Student: The target is a Uma2 family endonuclease from Acidobacteriota: MATATPLPISVSEYLHTSYRPDCDYVDGIIEERNLGELDHAAMQGALMQWFSQHAREWGIHVYPEIRVQVSSTRFRIADICLVSRQAPREQIIQTPPVAVIEILSPEDRRPRYAQRLDDYRHMGVKHIWVIDPATRKGFDCSSRDWIETSHFVVSGSPVHLDLAALFAAIDEDHAR
The starting binder is a nanobody: EVQLVESGGGLVQAGGSLRLSCVASGITISGSILAWYRQPPGNERDWVATIVEERTYYADSVKGRFTVSRDNAKNTLYLQMNSLEPEDTATYYCWDSRSEIWGQGTLVTVSS

The predicted pose of the binder on its target:
Amino acid sequence: MATATPLPISVSEYLHTSYRPDCDYVDGIIEERNLGELDHAAMQGALMQWFSQHAREWGIHVYPEIRVQVSSTRFRIADICLVSRQAPREQIIQTPPVAVIEILSPEDRRPRYAQRLDDYRHMGVKHIWVIDPATRKGFDCSSRDWIETSHFVVSGSPVHLDLAALFAAIDEDHAR
Amino acid sequence: EVQLVESGGGLVQAGGSLRLSCVASGITISGSILAWYRQPPGNERDWVATIVEERTYYADSVKGRFTVSRDNAKNTLYLQMNSLEPEDTATYYCWDSRSEIWGQGTLVTVSS
Repeated sequence: MATATPLPISVSEYLHTSYRPDCDYVDGIIEERNLGELDHAAMQGALMQWFSQHAREWGIHVYPEIRVQVSSTRFRIADICLVSRQAPREQIIQTPPVAVIEILSPEDRRPRYAQRLDDYRHMGVKHIWVIDPATRKGFDCSSRDWIETSHFVVSGSPVHLDLAALFAAIDEDHAR
Repeated sequence: EVQLVESGGGLVQAGGSLRLSCVASGITISGSILAWYRQPPGNERDWVATIVEERTYYADSVKGRFTVSRDNAKNTLYLQMNSLEPEDTATYYCWDSRSEIWGQGTLVTVSS
């Protein structure tokens, strides 16, 4: 007796379908993203403000919530991408960003999350940073190890992030 | 008030060396990302070097010739510049990530 299984969605169908909120696409499967609450939104806003004010001097563009084609059959919606100003302009990012920054939500599940980071590594992203607003910890995930750090730097570049200073700025803003 | 004061600039012949200092007040530098930038005459400001904790990073144009360091007890950032070239002529600035302020700068002129 055969059971019905869901048919995979083609790449073409994924790209021509509106999802609310935007979704990842993994080998025919639509994967919903965890919705951000205040802490996620505040961190994303602070990162955008920090990188945008330095973007010209640092030779980068900063993009929130952008679709990244990590392989022929996989797409991820990155929380923040840092892209070289010398890179081609792409509506869906196909050229590896300089850095990808992911902000954890309370409902993130480790196994699916690990695949997301591996997708960025396989695409060729050299700097993959993960920030947890709940614990206020940051991790350099450019290798498969999660290396705790509060200072993120793009090698050979002025691009950087001081995580403690970023949280202090968020705290000052919220204290009013 | 946070202040960054650069010193040690001057005129030097190509192949020579200089050591720049940046004394910070109003902040403790040990926890900050600190950087040197330079602005050549008539050009935009360029990144030179960054130090954070024990890690150092350099622009390709200065790698192997310049060394950034700090002395936390003196709250001072240093830039040792060796094998200077005329292209290194610029006003050199230090910068602190926490305050995001710039110093007044110190002029380095390298003659041929």
Where do they meet?

Tutor: The site spans the target's helical residues Trp50, Gln53, His54 and Trp58, strand residues His151, Val153, His160 and Asp162, and the loop around Gly156. The nanobody, numbered sequentially, uses its CDR loops and some framework. Every structure and binding outcome here comes from computational prediction, not measurement.

Student: What does Ile33Val/Glu53Leu do? Ile33 in CDR1 rests against the target's His151, His160 and Asp162, and Glu53 in CDR2 hydrogen-bonds to that His151.

Tutor: Predicted affinity falls sharply, and no reliable pose emerges. Valine has less reach and leucine cannot form that hydrogen bond, so either could be responsible. The starting design remains the template.

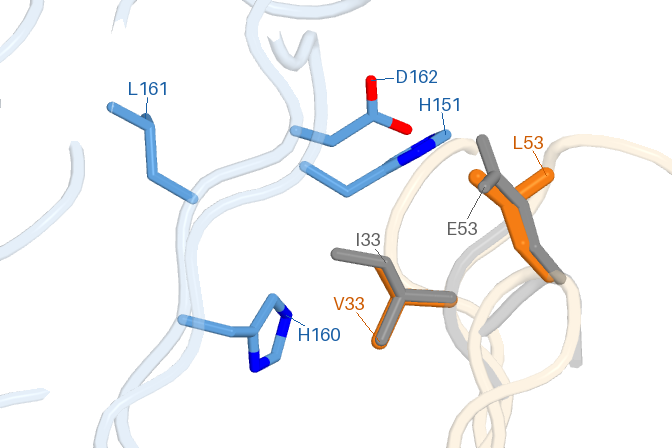
Ile33Val/Glu53Leu overlaid on the template's pose near the target's His151, His160 and Asp162, with old side chains gray, new ones orange and target residues blue. Throughout, dashed lines are the polar contacts of just the one model drawn; a bond that most other predictions lack is treated as absent in the text.

Student: And Ile33Leu alone, changing the residue against those same histidines and aspartate?

Tutor: Computed binding goes up, and this becomes the template. Leu33 contacts just the target's His160, while the binder's Ser97 loses its hydrogen bond to the target's Asp162. Contacts alone don't explain the gain; perhaps leucine, branching farther from the backbone, fits more comfortably.

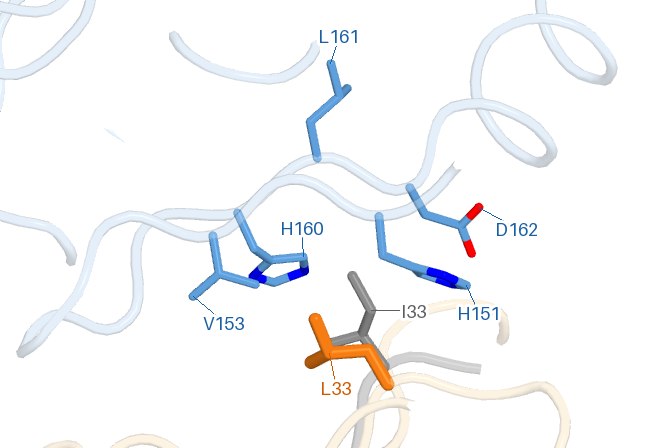
Ile33Leu beside the target's His151, His160 and Asp162.

Student: What about Leu33Val/Arg98Gly? Leu33 lies against the target's His160, and Arg98 in CDR3 forms a salt bridge with its Asp162.

Tutor: The pair is expected to reduce affinity greatly, leaving the pose uncertain. It shortens a hydrophobic side chain and removes a charge partner, and the effects can't be separated here.

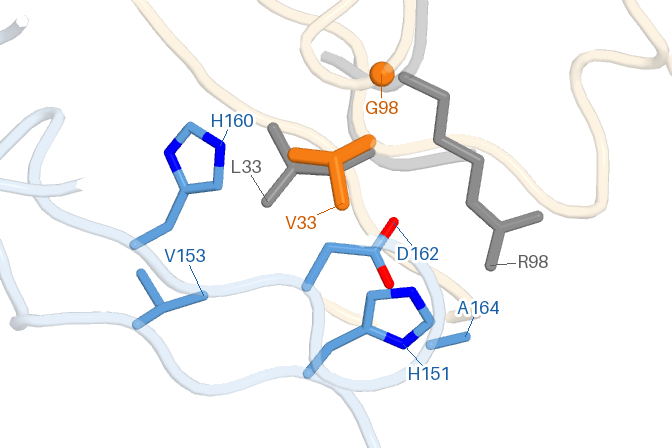
Leu33Val/Arg98Gly near the target's His160 and Asp162.

Student: How does Leu33Ser/Arg55Lys fare? Besides Leu33 on His160, it changes CDR2's Arg55, which hydrogen-bonds to the backbone of the target's His151.

Tutor: Computed binding goes far down, with no dependable placement. Serine offers little nonpolar surface, and lysine keeps the charge but not arginine's hydrogen-bonding geometry. Either might matter.

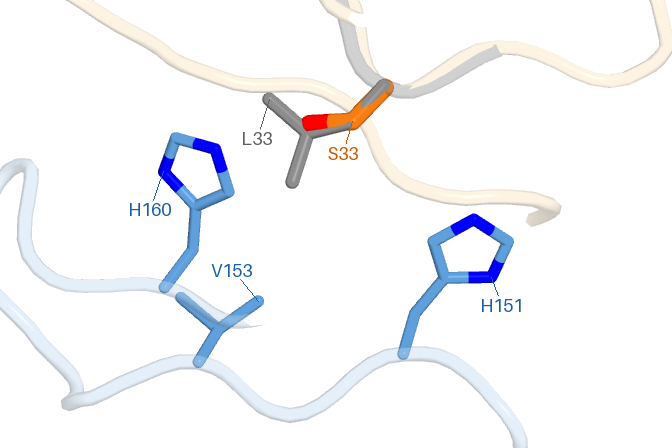
Leu33Ser overlaid on the template's pose, near the target's His151, Val153 and His160.

Student: And Tyr58Arg/Glu100Gln? Tyr58 in CDR2 grazes the target's Gly156, while Glu100 in CDR3 hydrogen-bonds to its His54.

Tutor: Predicted affinity rises, and both mutations enter the template. Arg58 still only grazes Gly156. Gln100 keeps the His54 bond and lies against the target's Trp50. The binder's Trp95 also gains contact with His54, and its Ser97 a hydrogen bond to the target's His160. A neutral amide may suit this aromatic patch, though neither mutation can be credited alone.

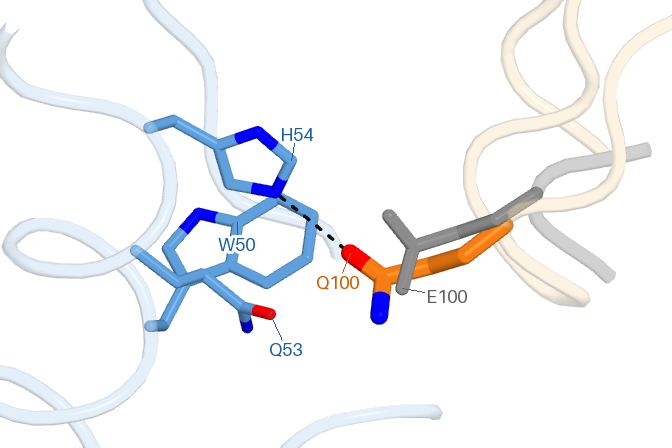
Glu100Gln beside the target's Trp50, Gln53 and His54.

Student: What happens with Tyr57Asn? That CDR2 ring sits against the target's Val153 and Ser155.

Tutor: It is expected to enhance affinity and is carried forward. Asn57 keeps those contacts and adds hydrogen bonds to the backbone of the target's Val154, Gly156 and Ser157. A compact amide, both donor and acceptor, probably matches this loop's exposed backbone better than a bulky ring.

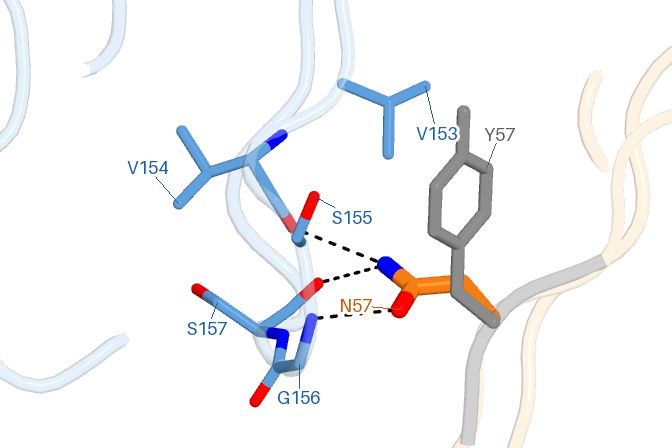
Tyr57Asn beside the target's Val153 to Ser157.

Student: What about Ser97Leu/Arg98Tyr? Ser97 touches and hydrogen-bonds to the target's His160, and Arg98 pairs with its Asp162.

Tutor: Predicted affinity falls steeply, and the binder finds no convincing pose. Leucine lacks the hydroxyl and tyrosine the charge, so lost polar pairing is a plausible cause, as is crowding.

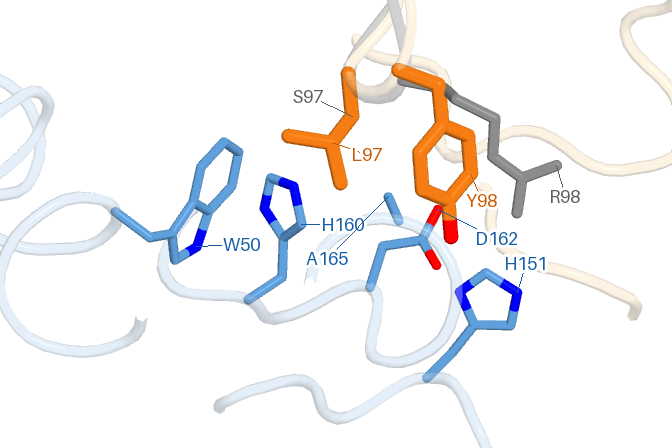
Ser97Leu/Arg98Tyr overlaid on the template's pose, near the target's His160 and Asp162.

Student: And Asn57Tyr/Gln100Phe? Asn57 hydrogen-bonds to the target's loop backbone, and Gln100 to its His54.

Tutor: Computed binding goes down heavily, without a trustworthy pose. Earlier templates dock with Tyr57, which casts suspicion on Phe100, a ring unable to keep the His54 bond, but that mutation isn't isolated.

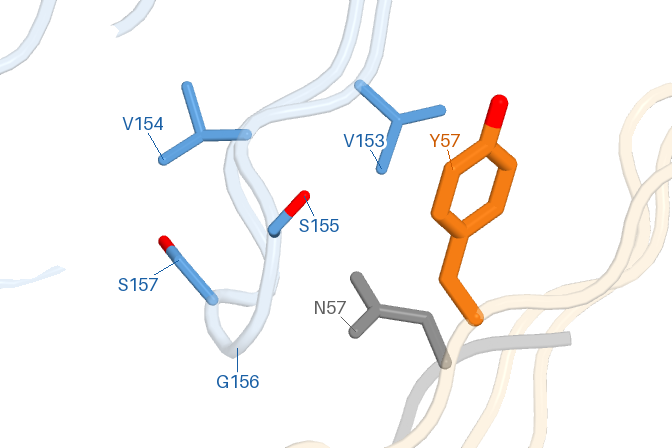
Asn57Tyr with the target's Val153 to Ser157.

Student: What does Val52Ala do? Val52 in CDR2 leans on the target's His151.

Tutor: It is expected to reduce affinity. Ala52 still touches His151, but in the framework Tyr37 loses contact with the target's Glu57, and Arg45 loses its salt bridge to that glutamate. Valine's bulk may help set the angle of the whole nanobody.

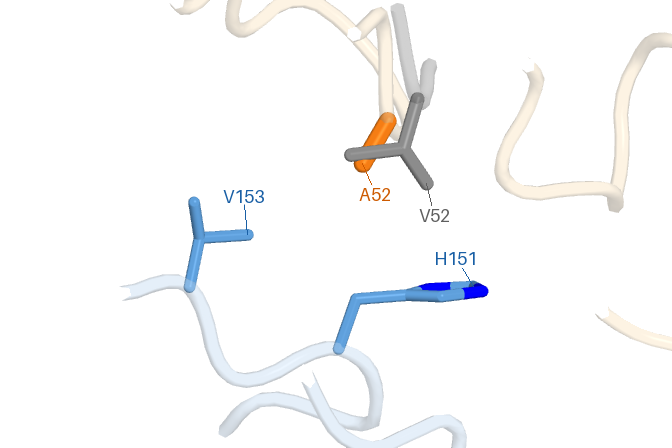
Val52Ala beside the target's His151 and Val153.

Student: And Gly31Leu? This CDR1 glycine hydrogen-bonds through its backbone to the target's His151.

Tutor: Predicted affinity is essentially unchanged, so the template keeps glycine. Leu31 only brushes the target's His151 and Asp162, and the hydrogen bond disappears, while the binder's Glu53 gains contact with His151. The position seems peripheral, or the changes offset each other.

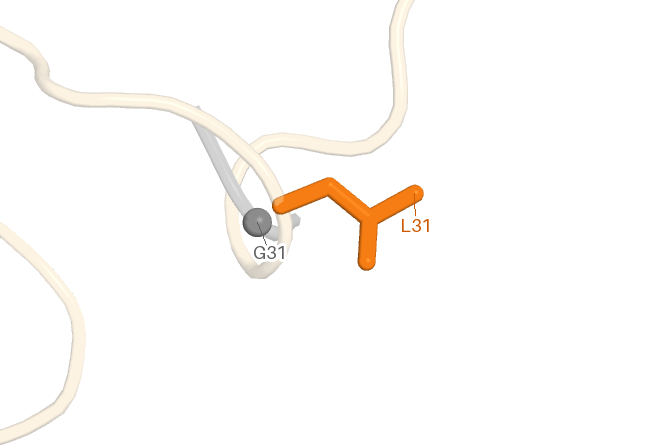
Gly31Leu, with no target residue near enough to be drawn.

Student: How about Leu33Gln, at the contact with the target's His160?

Tutor: Computed binding goes down drastically, and no pose is credible. Glutamine is roughly leucine's size but polar, suggesting that this spot needs hydrophobic character.

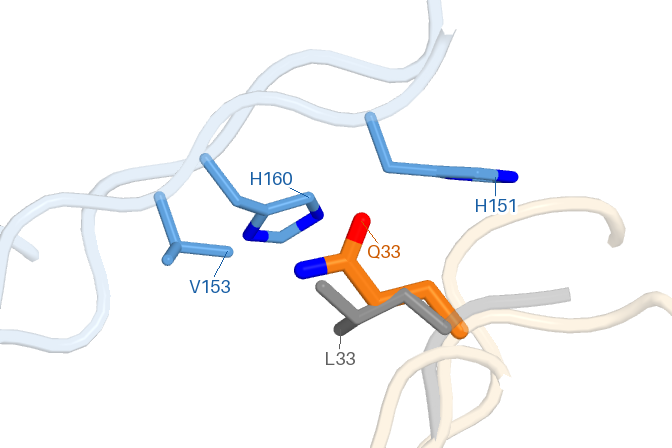
Leu33Gln near the target's His151, Val153 and His160.

Student: And Leu33Ile/Asn57Tyr? It restores the starting residues where leucine meets the target's His160 and asparagine bonds to its loop.

Tutor: Predicted affinity falls. Ile33 again touches the target's His151, His160 and Asp162, while Tyr57 touches only its Val153, without the backbone bonds. The binder's Glu53 gains a hydrogen bond to His151, but its Gly31 and Arg55 lose theirs. This agrees with the earlier single mutations at both positions.

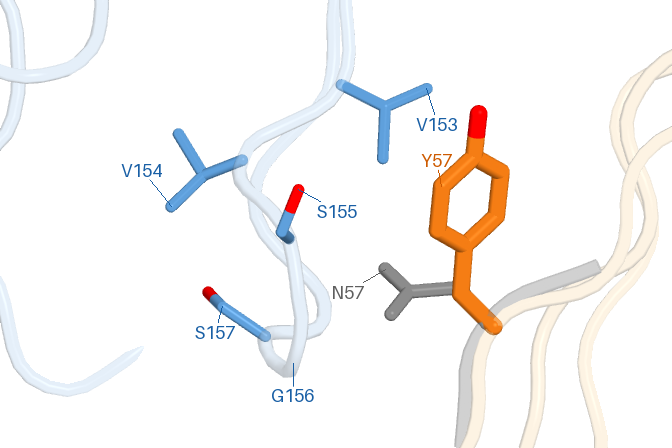
Asn57Tyr alongside the target's Val153 to Ser157.

Student: What about Ser97Gly, where serine hydrogen-bonds to the target's His160?

Tutor: Computed binding goes down. Gly97 loses His160 and just skims the target's Trp50. The missing hydroxyl likely matters, and glycine may also loosen CDR3.

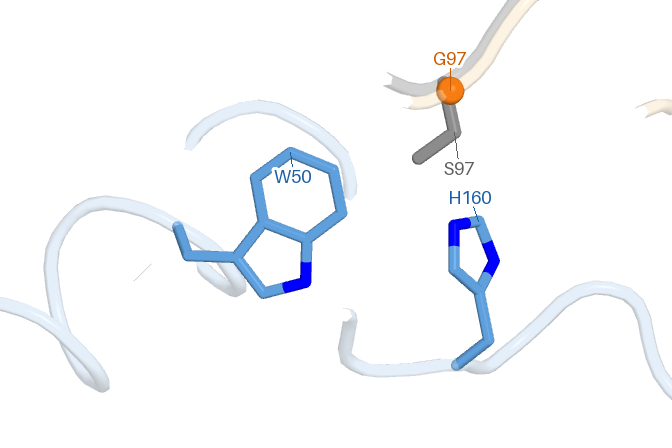
Ser97Gly near the target's Trp50 and His160.

Student: And Leu33Ser by itself, again opposite the target's His160?

Tutor: It is expected to reduce affinity severely, with no reliable pose. Serine is small and polar, so it probably cannot replace leucine's packing. It could account for the Leu33Ser/Arg55Lys result alone, leaving lysine's effect unknown.

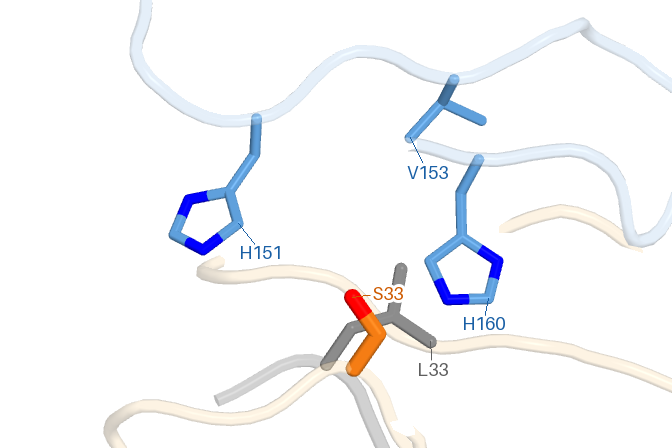
Leu33Ser near the target's His151, Val153 and His160.

Student: How does Arg98Gly/Gln100Glu fare? Arg98 pairs with the target's Asp162, and Gln100 bonds to its His54.

Tutor: Predicted affinity falls a long way. Gly98 scarcely reaches the target's Asp162 and Ala165, whereas Glu100 touches its Trp50 and hydrogen-bonds to its Gln53 and His54. The binder's Gly31 hydrogen bond and Arg45 salt bridge also vanish. Since earlier templates tolerate Glu100, losing arginine's charge pairing is the likelier cause, though it isn't isolated.

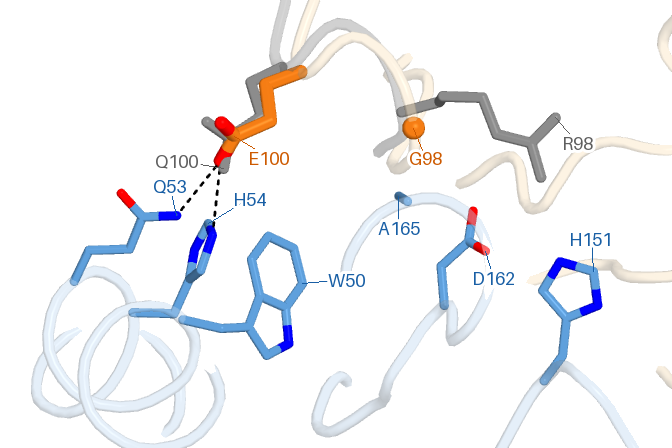
Arg98Gly/Gln100Glu near the target's Trp50, Gln53, His54 and Asp162.

Student: Which design comes out best overall?

Tutor: The one carrying Ile33Leu/Tyr57Asn/Tyr58Arg/Glu100Gln. Its predicted affinity is far above the start's, and its interface is modelled with confidence.
Its sequence is: EVQLVESGGGLVQAGGSLRLSCVASGITISGSLLAWYRQPPGNERDWVATIVEERTNRADSVKGRFTVSRDNAKNTLYLQMNSLEPEDTATYYCWDSRSQIWGQGTLVTVSS

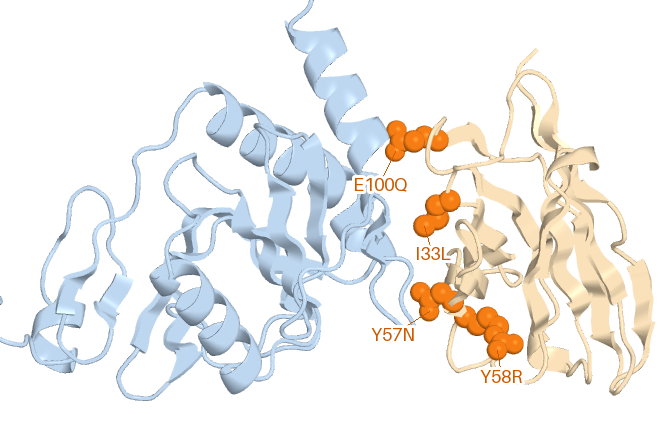
The whole final complex, target pale blue and binder pale orange, with side chains that differ from the start as orange spheres.

Student: So what does this target want from a binder?

Tutor: The predictions favor a hydrophobic side chain at binder position 33, leucine over isoleucine, against the target's His160. They favor Asn57 for the target's loop backbone, Val52 against its His151, and Ser97's hydroxyl for its His160. Less directly, they support Arg98 opposite the target's Asp162 and a hydrogen-bonding residue such as Gln100 at its His54.

Around these, the binder's Trp95 rests on the target's His54 and His160, Trp47 covers the loop, Arg55 bonds to the His151 backbone, and Tyr37 and Arg45 meet the target's Glu57. Position 31 accepts leucine without predicted benefit.

The predictions argue against polar residues at binder position 33, tyrosine at 57, alanine at 52 and glycine at 97. Valine at 33, replacing Arg98, and bulky hydrophobics at 97 or 100 also look risky, though they appear only in paired mutations.